# Editing an antibody Fv against an HPt domain-containing protein

The target is an HPt domain-containing protein from unclassified Bacteroidota.

Target sequence: MSFNKKYDLAQLIDAVGTGDDLKRMLGIFAESTPKILASLNDNYINNNLDGVAESAHKLKATIDILKIAELQVVIRKMDRLPTVIENQDDLPQMINTTNTIMNQVISEIQTTYL

Starting Fv, numbered sequentially along each chain: VH: EVQLVESGGGLIQPGGSLRLSCAASGLTVSDSDMSWVRQAPGKGLEWVSVILLLGLTFYADSVKGRFTISRDNSKNTLYLQMNSLRAEDTAVYYCARQGGRKNSWGQGTLVTVSS VL: DIQMTQSPSSLSASVGDRVTITCQASQDILISLNWYQQKPGKAPKLLIYDADVLQTGVPSRFSGSGSGTDFTFTISSLQPEDIATYYCQQSSLYPLTFGQGTRLEIK

Here is the predicted structure of the unmutated complex.
């Protein structure tokens, strides 16, 4: 296990077991998540709050399944943006935190399991 | 407008099988977390199963091994295959787009498991 | 599995009353708590998600609060159309689970 592990596979392992099915699901995660992050970043740059919320919503299930605790509150704040407009004040920091942690998780998963 | 229309319910004997369908419009099933929730007559809500955006599935312990959630993207339809049915599976089965922001429900289809 | 315990199981209140329903989780679910309203013969309707976010189109008399294990749902001034059964649901850990429901009646 790496220091400062930012994810937990227990729920995913309970769902799919260990071995080829786990490796396949982690491969799908590692391939799809950068695309969702790219959409998140594009929507942020274009000031498209609905698009930021849509991209955040797509990440929420993965963050919860992998128990990425540092992102659970952050992703929900971004998911609320069309409704809770004051979350826009923290948006640059939330975008940065999301990219940093998710890229770290992807890299650790790729190194350890793929 | 989002619409979810369940079908396939009916009367079945214990040990039998049924497949429920949920036809969706106004949303894309493959871009959504889609779930089944059931409610026995006079009882509360029970979450049954989900198929997540990336294809991962989860089940309530009471149905694991007997029920299978799936989707057909070309028909924009969610399915629940129910095998080895028991009397306690008797319920109205709702199809739902799971989640907060875009939560949507069908009106349900009744499954009755009785001798 | 996470157990969700609602209180009370039923209650009766007058139009204009403040109504409070509580929900307790058997373990920490952060803010991953939803509140549903269900009227007889109808599908459930989501009122509040993520503990305190009001769904679009839901009247402002409805509110939610809490985090961790203890959550509260409030109707600030009860209206006749609020007759329903209310359910909490945790969305932190699969399998997702509902509370047993609270049946609300007028008078």
């Amino acid at each position: 296990m790496s220091f400062n592990k930012k994810y937990d596979l227990a729920q995913l392992i309970d769902a799919v077991g260990t071995g080829d099915d786990l490796k396949r699901m982690l491969g799908i995660f590692a391939e799809s998540t950068p695309k969702i992050l790219a959409s998140l970043n594009d929507n942020y740059i274009n000031n498209n709050l609905d698009g930021v919320a849509e991209s955040a919503h797509k990440l929420k299930a993965t963050i919860d399944i992998l128990k990425i605790a540092e992102l659970q509150v952050v992703i929900r704040k971004m998911d609320r943006l069309p409704t809770v407009i004051e979350n826009q004040d923290d948006l640059p920091q939330m975008i940065n935190t999301t990219n940093t942690i998710m890229n770290q998780v992807i890299s650790e998963i790729q190194t350890t399991y793929l | 407008e989002v619409q979810l229309v369940e079908s396939g319910g009916g009367l079945i004997q214990p040990g039998g099988s049924l497949r429920l369908s949920c036809a969706a419009s106004g949303l894309t099933v493959s871009d959504s977390d889609m779930s089944w929730v059931r409610q026995a007559p006079g009882k509360g809500l029970e979450w049954v199963s989900v198929i997540l955006l990336l294809g991962l599935t989860f089940y309530a312990d009471s149905v694991k091994g007997r029920f299978t959630i799936s989707r057909d993207n070309s028909k924009n339809t969610l399915y629940l295959q129910m095998n080895s049915l028991r009397a306690e599976d008797t319920a109205v089965y709702y199809c739902a787009r799971q989640g907060g922001r875009k939560n949507s429900w069908g009106q349900g289809t009744l499954v009755t498991v009785s001798s | 599995d996470i157990q969700m315990t609602q209180s009370p199981s039923s209650l009766s209140a007058s139009v204009g009353d403040r109504v409070t329903i509580t929900c307790q989780a058997s373990q920490d679910i952060l803010i991953s708590l939803n509140w549903y309203q269900q009227k007889p013969g109808k599908a459930p309707k989501l009122l509040i998600y993520d503990a305190d976010v009001l769904q679009t189109g839901v009247p402002s008399r409805f509110s939610g609060s809490g985090s961790g294990t203890d959550f509260t749902f409030t109707i600030s001034s009860l209206q006749p159309e609020d007759i329903a059964t209310y359910y909490c649901q945790q969305s932190s850990l699969y399998p997702l689970t509902f509370g047993q429901g609270t049946r609300l009646e007028i008078k």

All structures and binding outcomes here are computed predictions, not experimental measurements.

## 1. Heavy L52G/R101Y

According to the prediction, the heavy L52G/R101Y mutant binds worse than the starting design, which remains the baseline. In CDR-H2, leucine rests against target A61 and I65, whereas glycine makes no lasting contact. In CDR-H3, tyrosine reaches target P82 but gives up arginine's salt bridge to target E54 and contacts with A53 and D79. Either edit could be responsible.

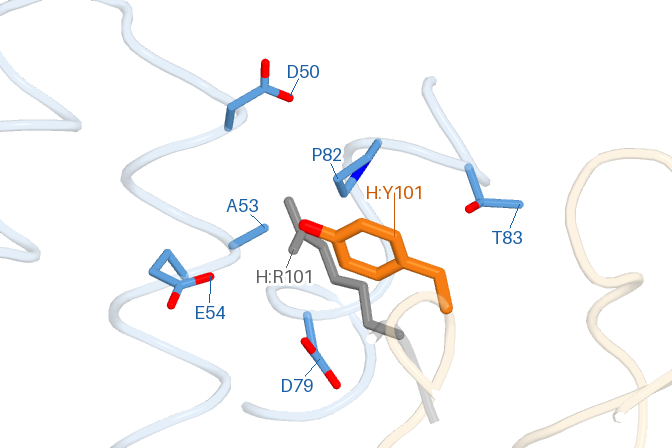
Heavy R101Y, with the old side chain gray, the new one orange, and target residues including E54, D79 and P82 blue. Each close-up shows one of several predicted models, with close polar atoms joined by dashes; the text goes by what most predictions agree on, which may be fewer bonds.

## 2. Light S32R

Light S32R, in CDR-L1, yields a looser predicted binder than the baseline and is dropped. Serine hydrogen-bonds to target R76. Arginine instead forms a salt bridge with target D64 and a hydrogen bond to Q72, but it also presses its positive charge against target R76. Repulsion or crowding plausibly outweighs the new bonds.

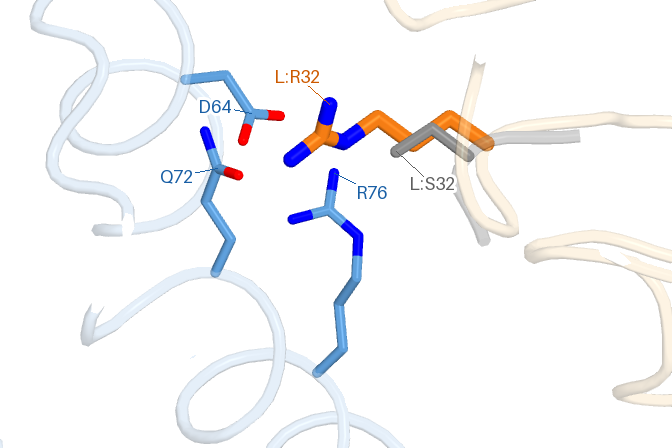
Light S32R with target D64, Q72 and R76.

## 3. Heavy L52Q/light I31V

Once heavy L52Q/light I31V is in the sequence, affinity is expected to fall, so the baseline stands. Polar glutamine only grazes target A61, where leucine covers both A61 and I65. In CDR-L1, the shorter valine largely loses isoleucine's contact with target R76. Both edits thin the packing, and their effects cannot be separated.

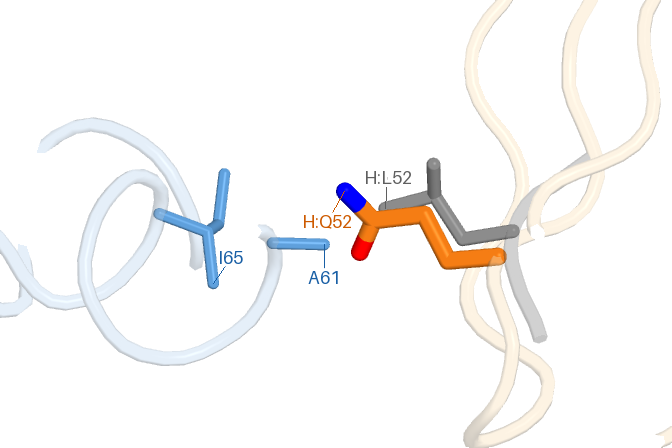
Heavy L52Q with target A61 and I65.

## 4. Light L93E/Y94T

With light L93E/Y94T in CDR-L3, the modelled Fv appears to bind less tightly, and neither edit is kept. Glutamate turns a marginal contact into a salt bridge with target K67. Threonine, like tyrosine, has a hydrogen bond to target Q11, but it loses the packing against I65. The added charge pair may be too little to replace that nonpolar contact.

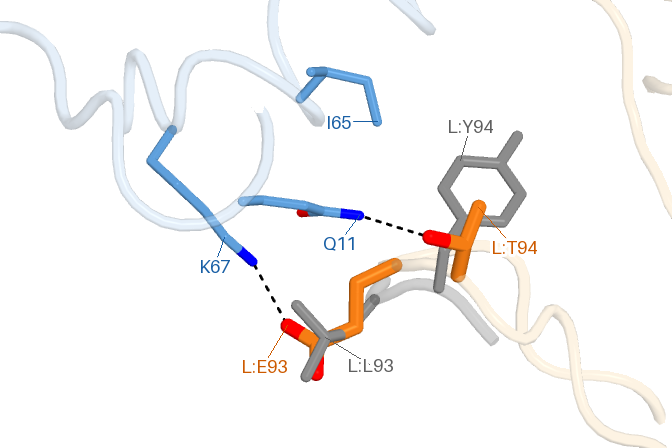
Light L93E/Y94T with target Q11, I65 and K67.

## 5. Light Y94S

The light Y94S mutant should, by prediction, bind less avidly than the baseline, so tyrosine stays. Serine retains neither the backbone hydrogen bond with target Q11 nor the contact with I65. This single edit isolates the position and suggests that a small hydroxyl-bearing side chain cannot stand in for the ring, consistent with the threonine mutant.

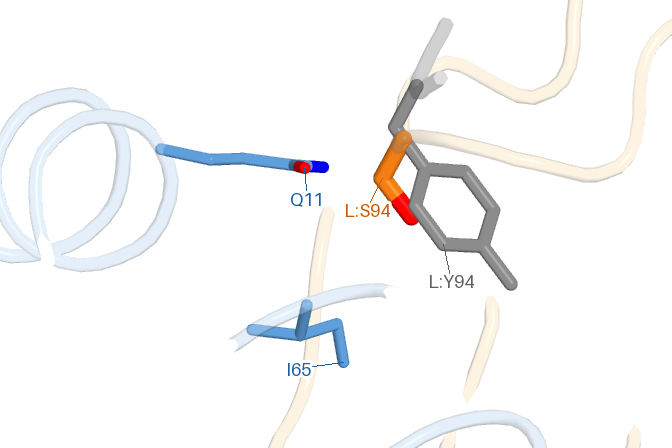
Light Y94S with target Q11 and I65.

## 6. Heavy L52F/light S32A

Computed affinity following heavy L52F/light S32A turns out higher, and this mutant becomes the baseline. Phenylalanine covers target A61 and I65 as leucine does, with a broader nonpolar face. Alanine gives up serine's hydrogen bond to target R76.

Nearby, heavy L54 now meets target S32, and light L30 and I31 meet target V73, while some contacts disappear, including the salt bridge from light D50 to target K60. Better overall packing is a reasonable inference, but the credit belongs to the pair.

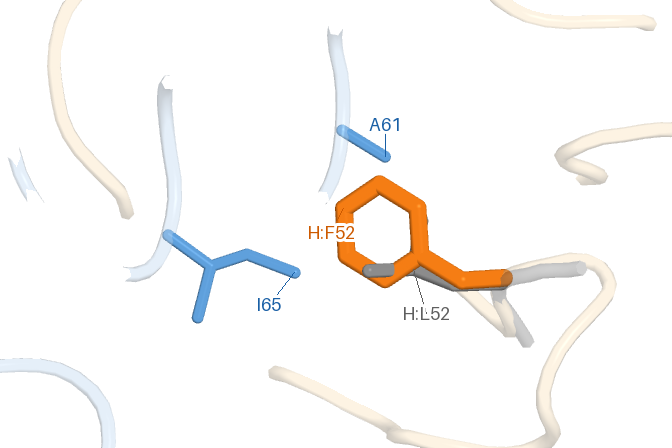
Heavy L52F with target A61 and I65.

## 7. Light D50S

The prediction has the light D50S mutant binding far worse than the baseline, and the edit is discarded. This CDR-L2 aspartate lies against target R76, forms a salt bridge with it and has a backbone hydrogen bond with R80. Serine scarcely reaches either arginine. The large loss probably reflects removing a negative charge from a positive patch.

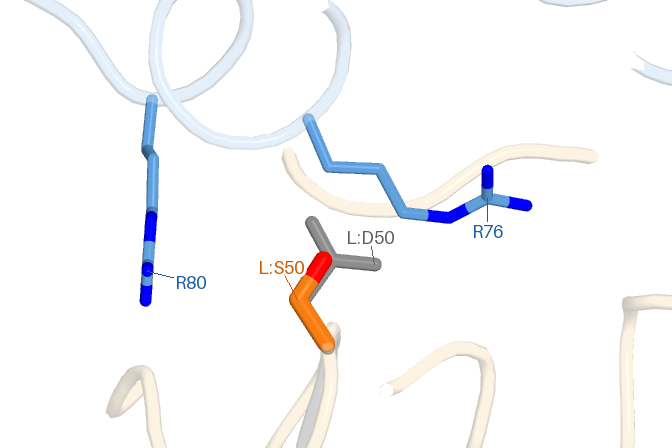
Light D50S with target R76 and R80.

## 8. Heavy L53F

Heavy L53F produces a tighter predicted binder and is carried into the baseline. Before the edit, this CDR-H2 leucine has no stable contact with the target. Phenylalanine reaches target I36 and K58. Lysine has a long hydrocarbon stem beneath its charge, so both residues can offer nonpolar surface, which the larger ring seems able to use.

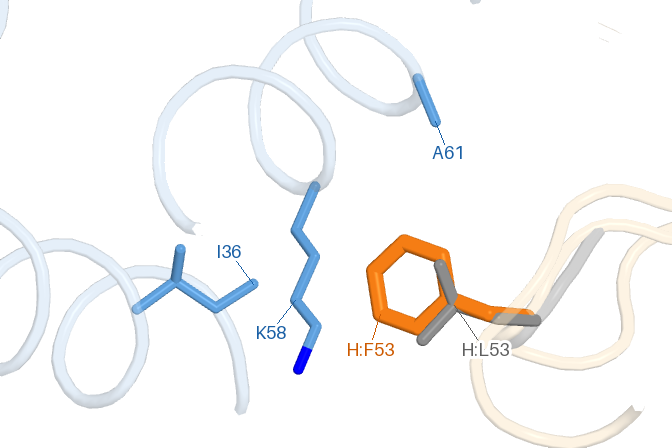
Heavy L53F with target I36, K58 and A61.

## 9. Heavy F52L/light A32S

Once heavy F52L/light A32S restores the two original residues, predicted affinity is lower, so the baseline is unchanged. Serine regains its hydrogen bond to target R76, but leucine holds only target I65, losing A61. The salt bridge from heavy K64 to target D14 also goes, while one from heavy R101 to target D79 appears. The phenylalanine and alanine pair thus still seems useful alongside heavy F53, although neither member is tested alone.

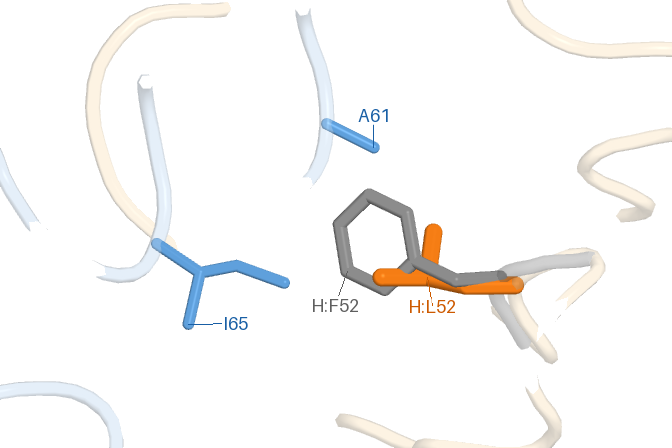
Heavy F52L with target A61 and I65.

## 10. Heavy R101K

With heavy R101K, the modelled Fv appears to bind about as tightly, and the baseline keeps arginine. Lysine loses the salt bridge to target E54, instead lying along target R80 and hydrogen-bonding to the backbone of L81. One set of contacts may roughly compensate for the other.

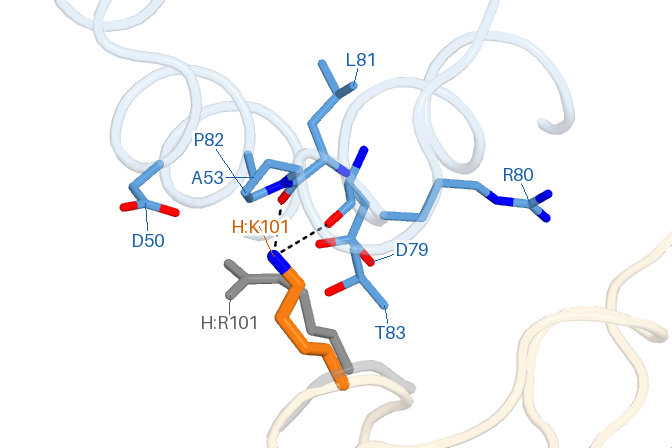
Heavy R101K with target residues including D79, R80 and L81.

## 11. Light S92I

The light S92I mutant is expected to bind more avidly and becomes the baseline. Serine in this CDR-L3 position only brushes target Q72, whereas isoleucine sits against it. Neighbouring light S91 also gains a backbone hydrogen bond with target R76. The branched side chain probably fills spare space and may help settle the loop.

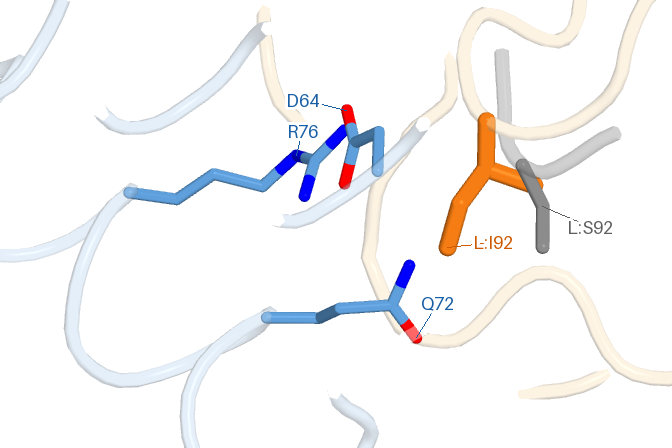
Light S92I with target D64, Q72 and R76.

## 12. Light Y49F

Computed affinity following light Y49F is essentially unchanged, and the edit is not adopted. The framework tyrosine makes only glancing contact with target R80, while phenylalanine, lacking the hydroxyl, fits against it more closely. Neither the hydroxyl nor the closer fit seems to matter much.

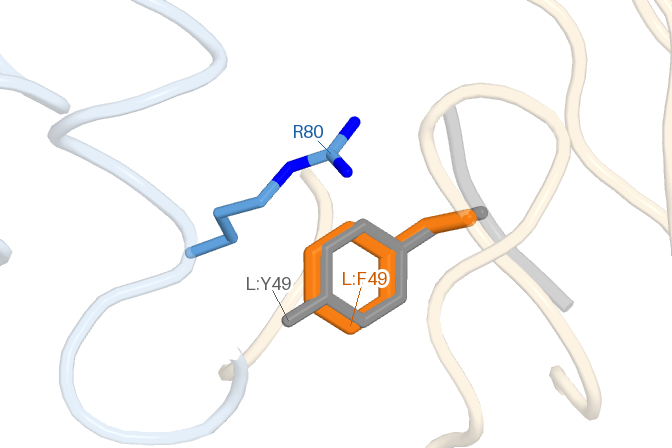
Light Y49F with target R80.

## 13. Light S91N

According to the prediction, the light S91N mutant binds much like the baseline, which retains serine. Asparagine preserves this CDR-L3 position's backbone hydrogen bond with target R76 and adds another bond to the same arginine. Polar groups must give up water to pair with each other, which may cancel the gain.

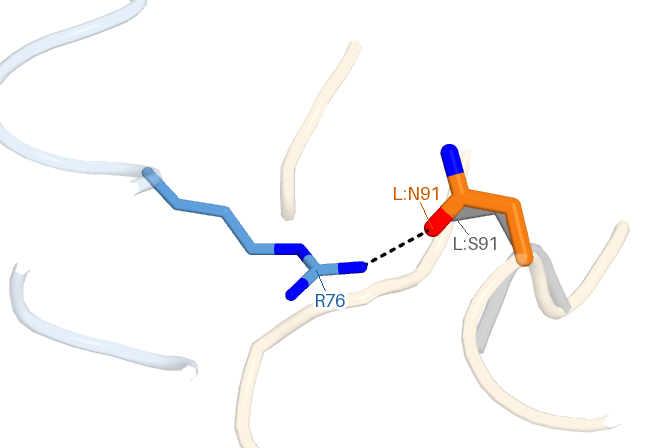
Light S91N with target R76.

## 14. Light L93N

Light L93N gives a binder predicted to be about as tight as the baseline and is not kept. Leucine and asparagine both only skim target Q11 and K67, suggesting a peripheral position. Elsewhere, heavy R101 gains a hydrogen bond to the backbone of target L81 and light I92 meets target R76, without evident benefit.

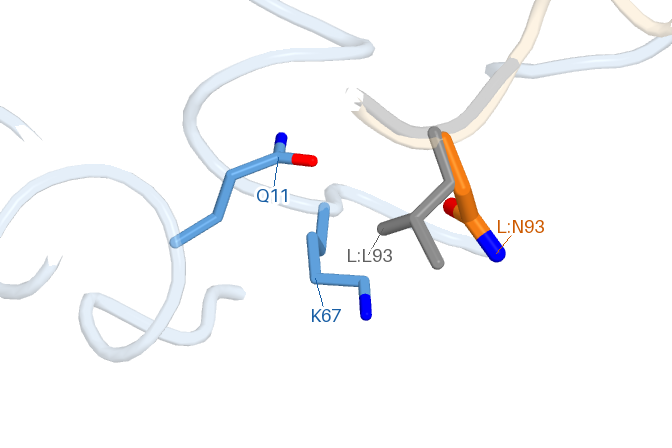
Light L93N with target Q11 and K67.

## 15. Light D50E

Once light D50E is in place, affinity is expected to stay about the same, so aspartate remains. Glutamate exchanges the salt bridge with target R76 for bridges to K60 and R80, and it still lies near the like charge of target D79. Light S91 loses its backbone bond with target R76. Set beside the serine mutant, this suggests that negative charge matters more here than exact length or partner.

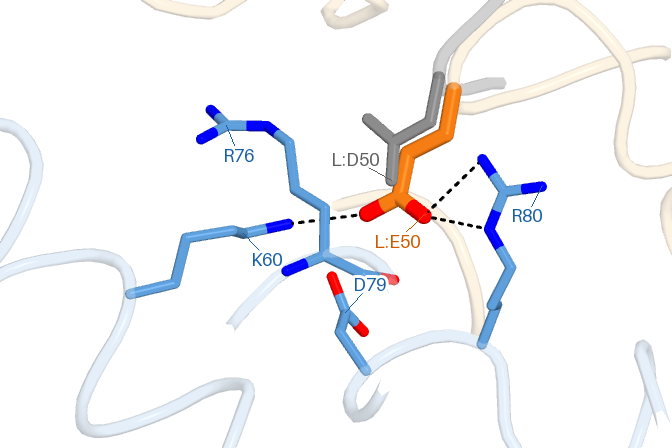
Light D50E with target K60, R76, D79 and R80.

## The resulting design

The best design carries heavy L52F/L53F and light S32A/S92I, and it is predicted to bind far better than the start, with a confidently modelled interface.

Final sequence: VH: EVQLVESGGGLIQPGGSLRLSCAASGLTVSDSDMSWVRQAPGKGLEWVSVIFFLGLTFYADSVKGRFTISRDNSKNTLYLQMNSLRAEDTAVYYCARQGGRKNSWGQGTLVTVSS VL: DIQMTQSPSSLSASVGDRVTITCQASQDILIALNWYQQKPGKAPKLLIYDADVLQTGVPSRFSGSGSGTDFTFTISSLQPEDIATYYCQQSILYPLTFGQGTRLEIK

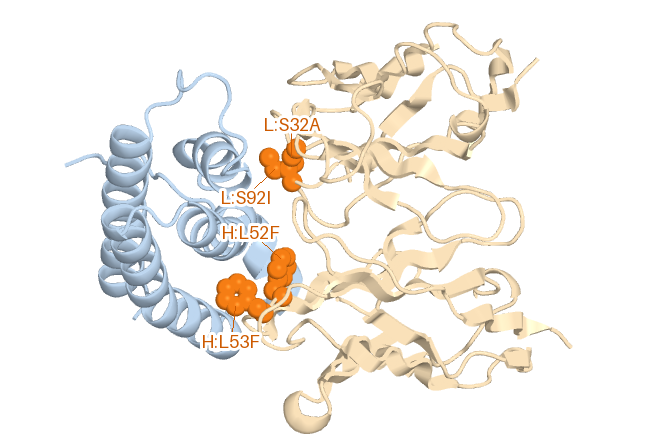
The final complex, with the target pale blue, the binder pale orange, and heavy L52F/L53F and light S32A/S92I as orange spheres.

## What this target wants from a binder

On the heavy chain, the predictions favor large nonpolar side chains in CDR-H2. Heavy F52 covers target A61 and I65, and heavy F53 reaches target I36 and K58. The evidence for heavy F53 is direct, whereas heavy F52 is supported only together with light A32. Heavy L54, L56 and F58 extend this surface, and heavy D31, K64 and K102 form salt bridges with target K58, D14 and E54, respectively, though no edit tests these positions.

On the light chain, the predictions favor an acid at position 50, either aspartate or glutamate, facing target R76 and R80. They also favor isoleucine at light 92 against target Q72 and tyrosine at light 94 beside target Q11. Heavy R101K and light Y49F, S91N and L93N are tolerated without clear gain.

The changes they disfavor are replacing the acid at light 50 with serine, placing arginine at light 32 next to target R76, and shrinking light Y94. Glycine or glutamine at heavy 52 also looks unfavorable, though each appears only with another edit. Overall, the predicted gains accompany added nonpolar packing with the key acid preserved, while an extra hydrogen bond or salt bridge is no assurance of improvement.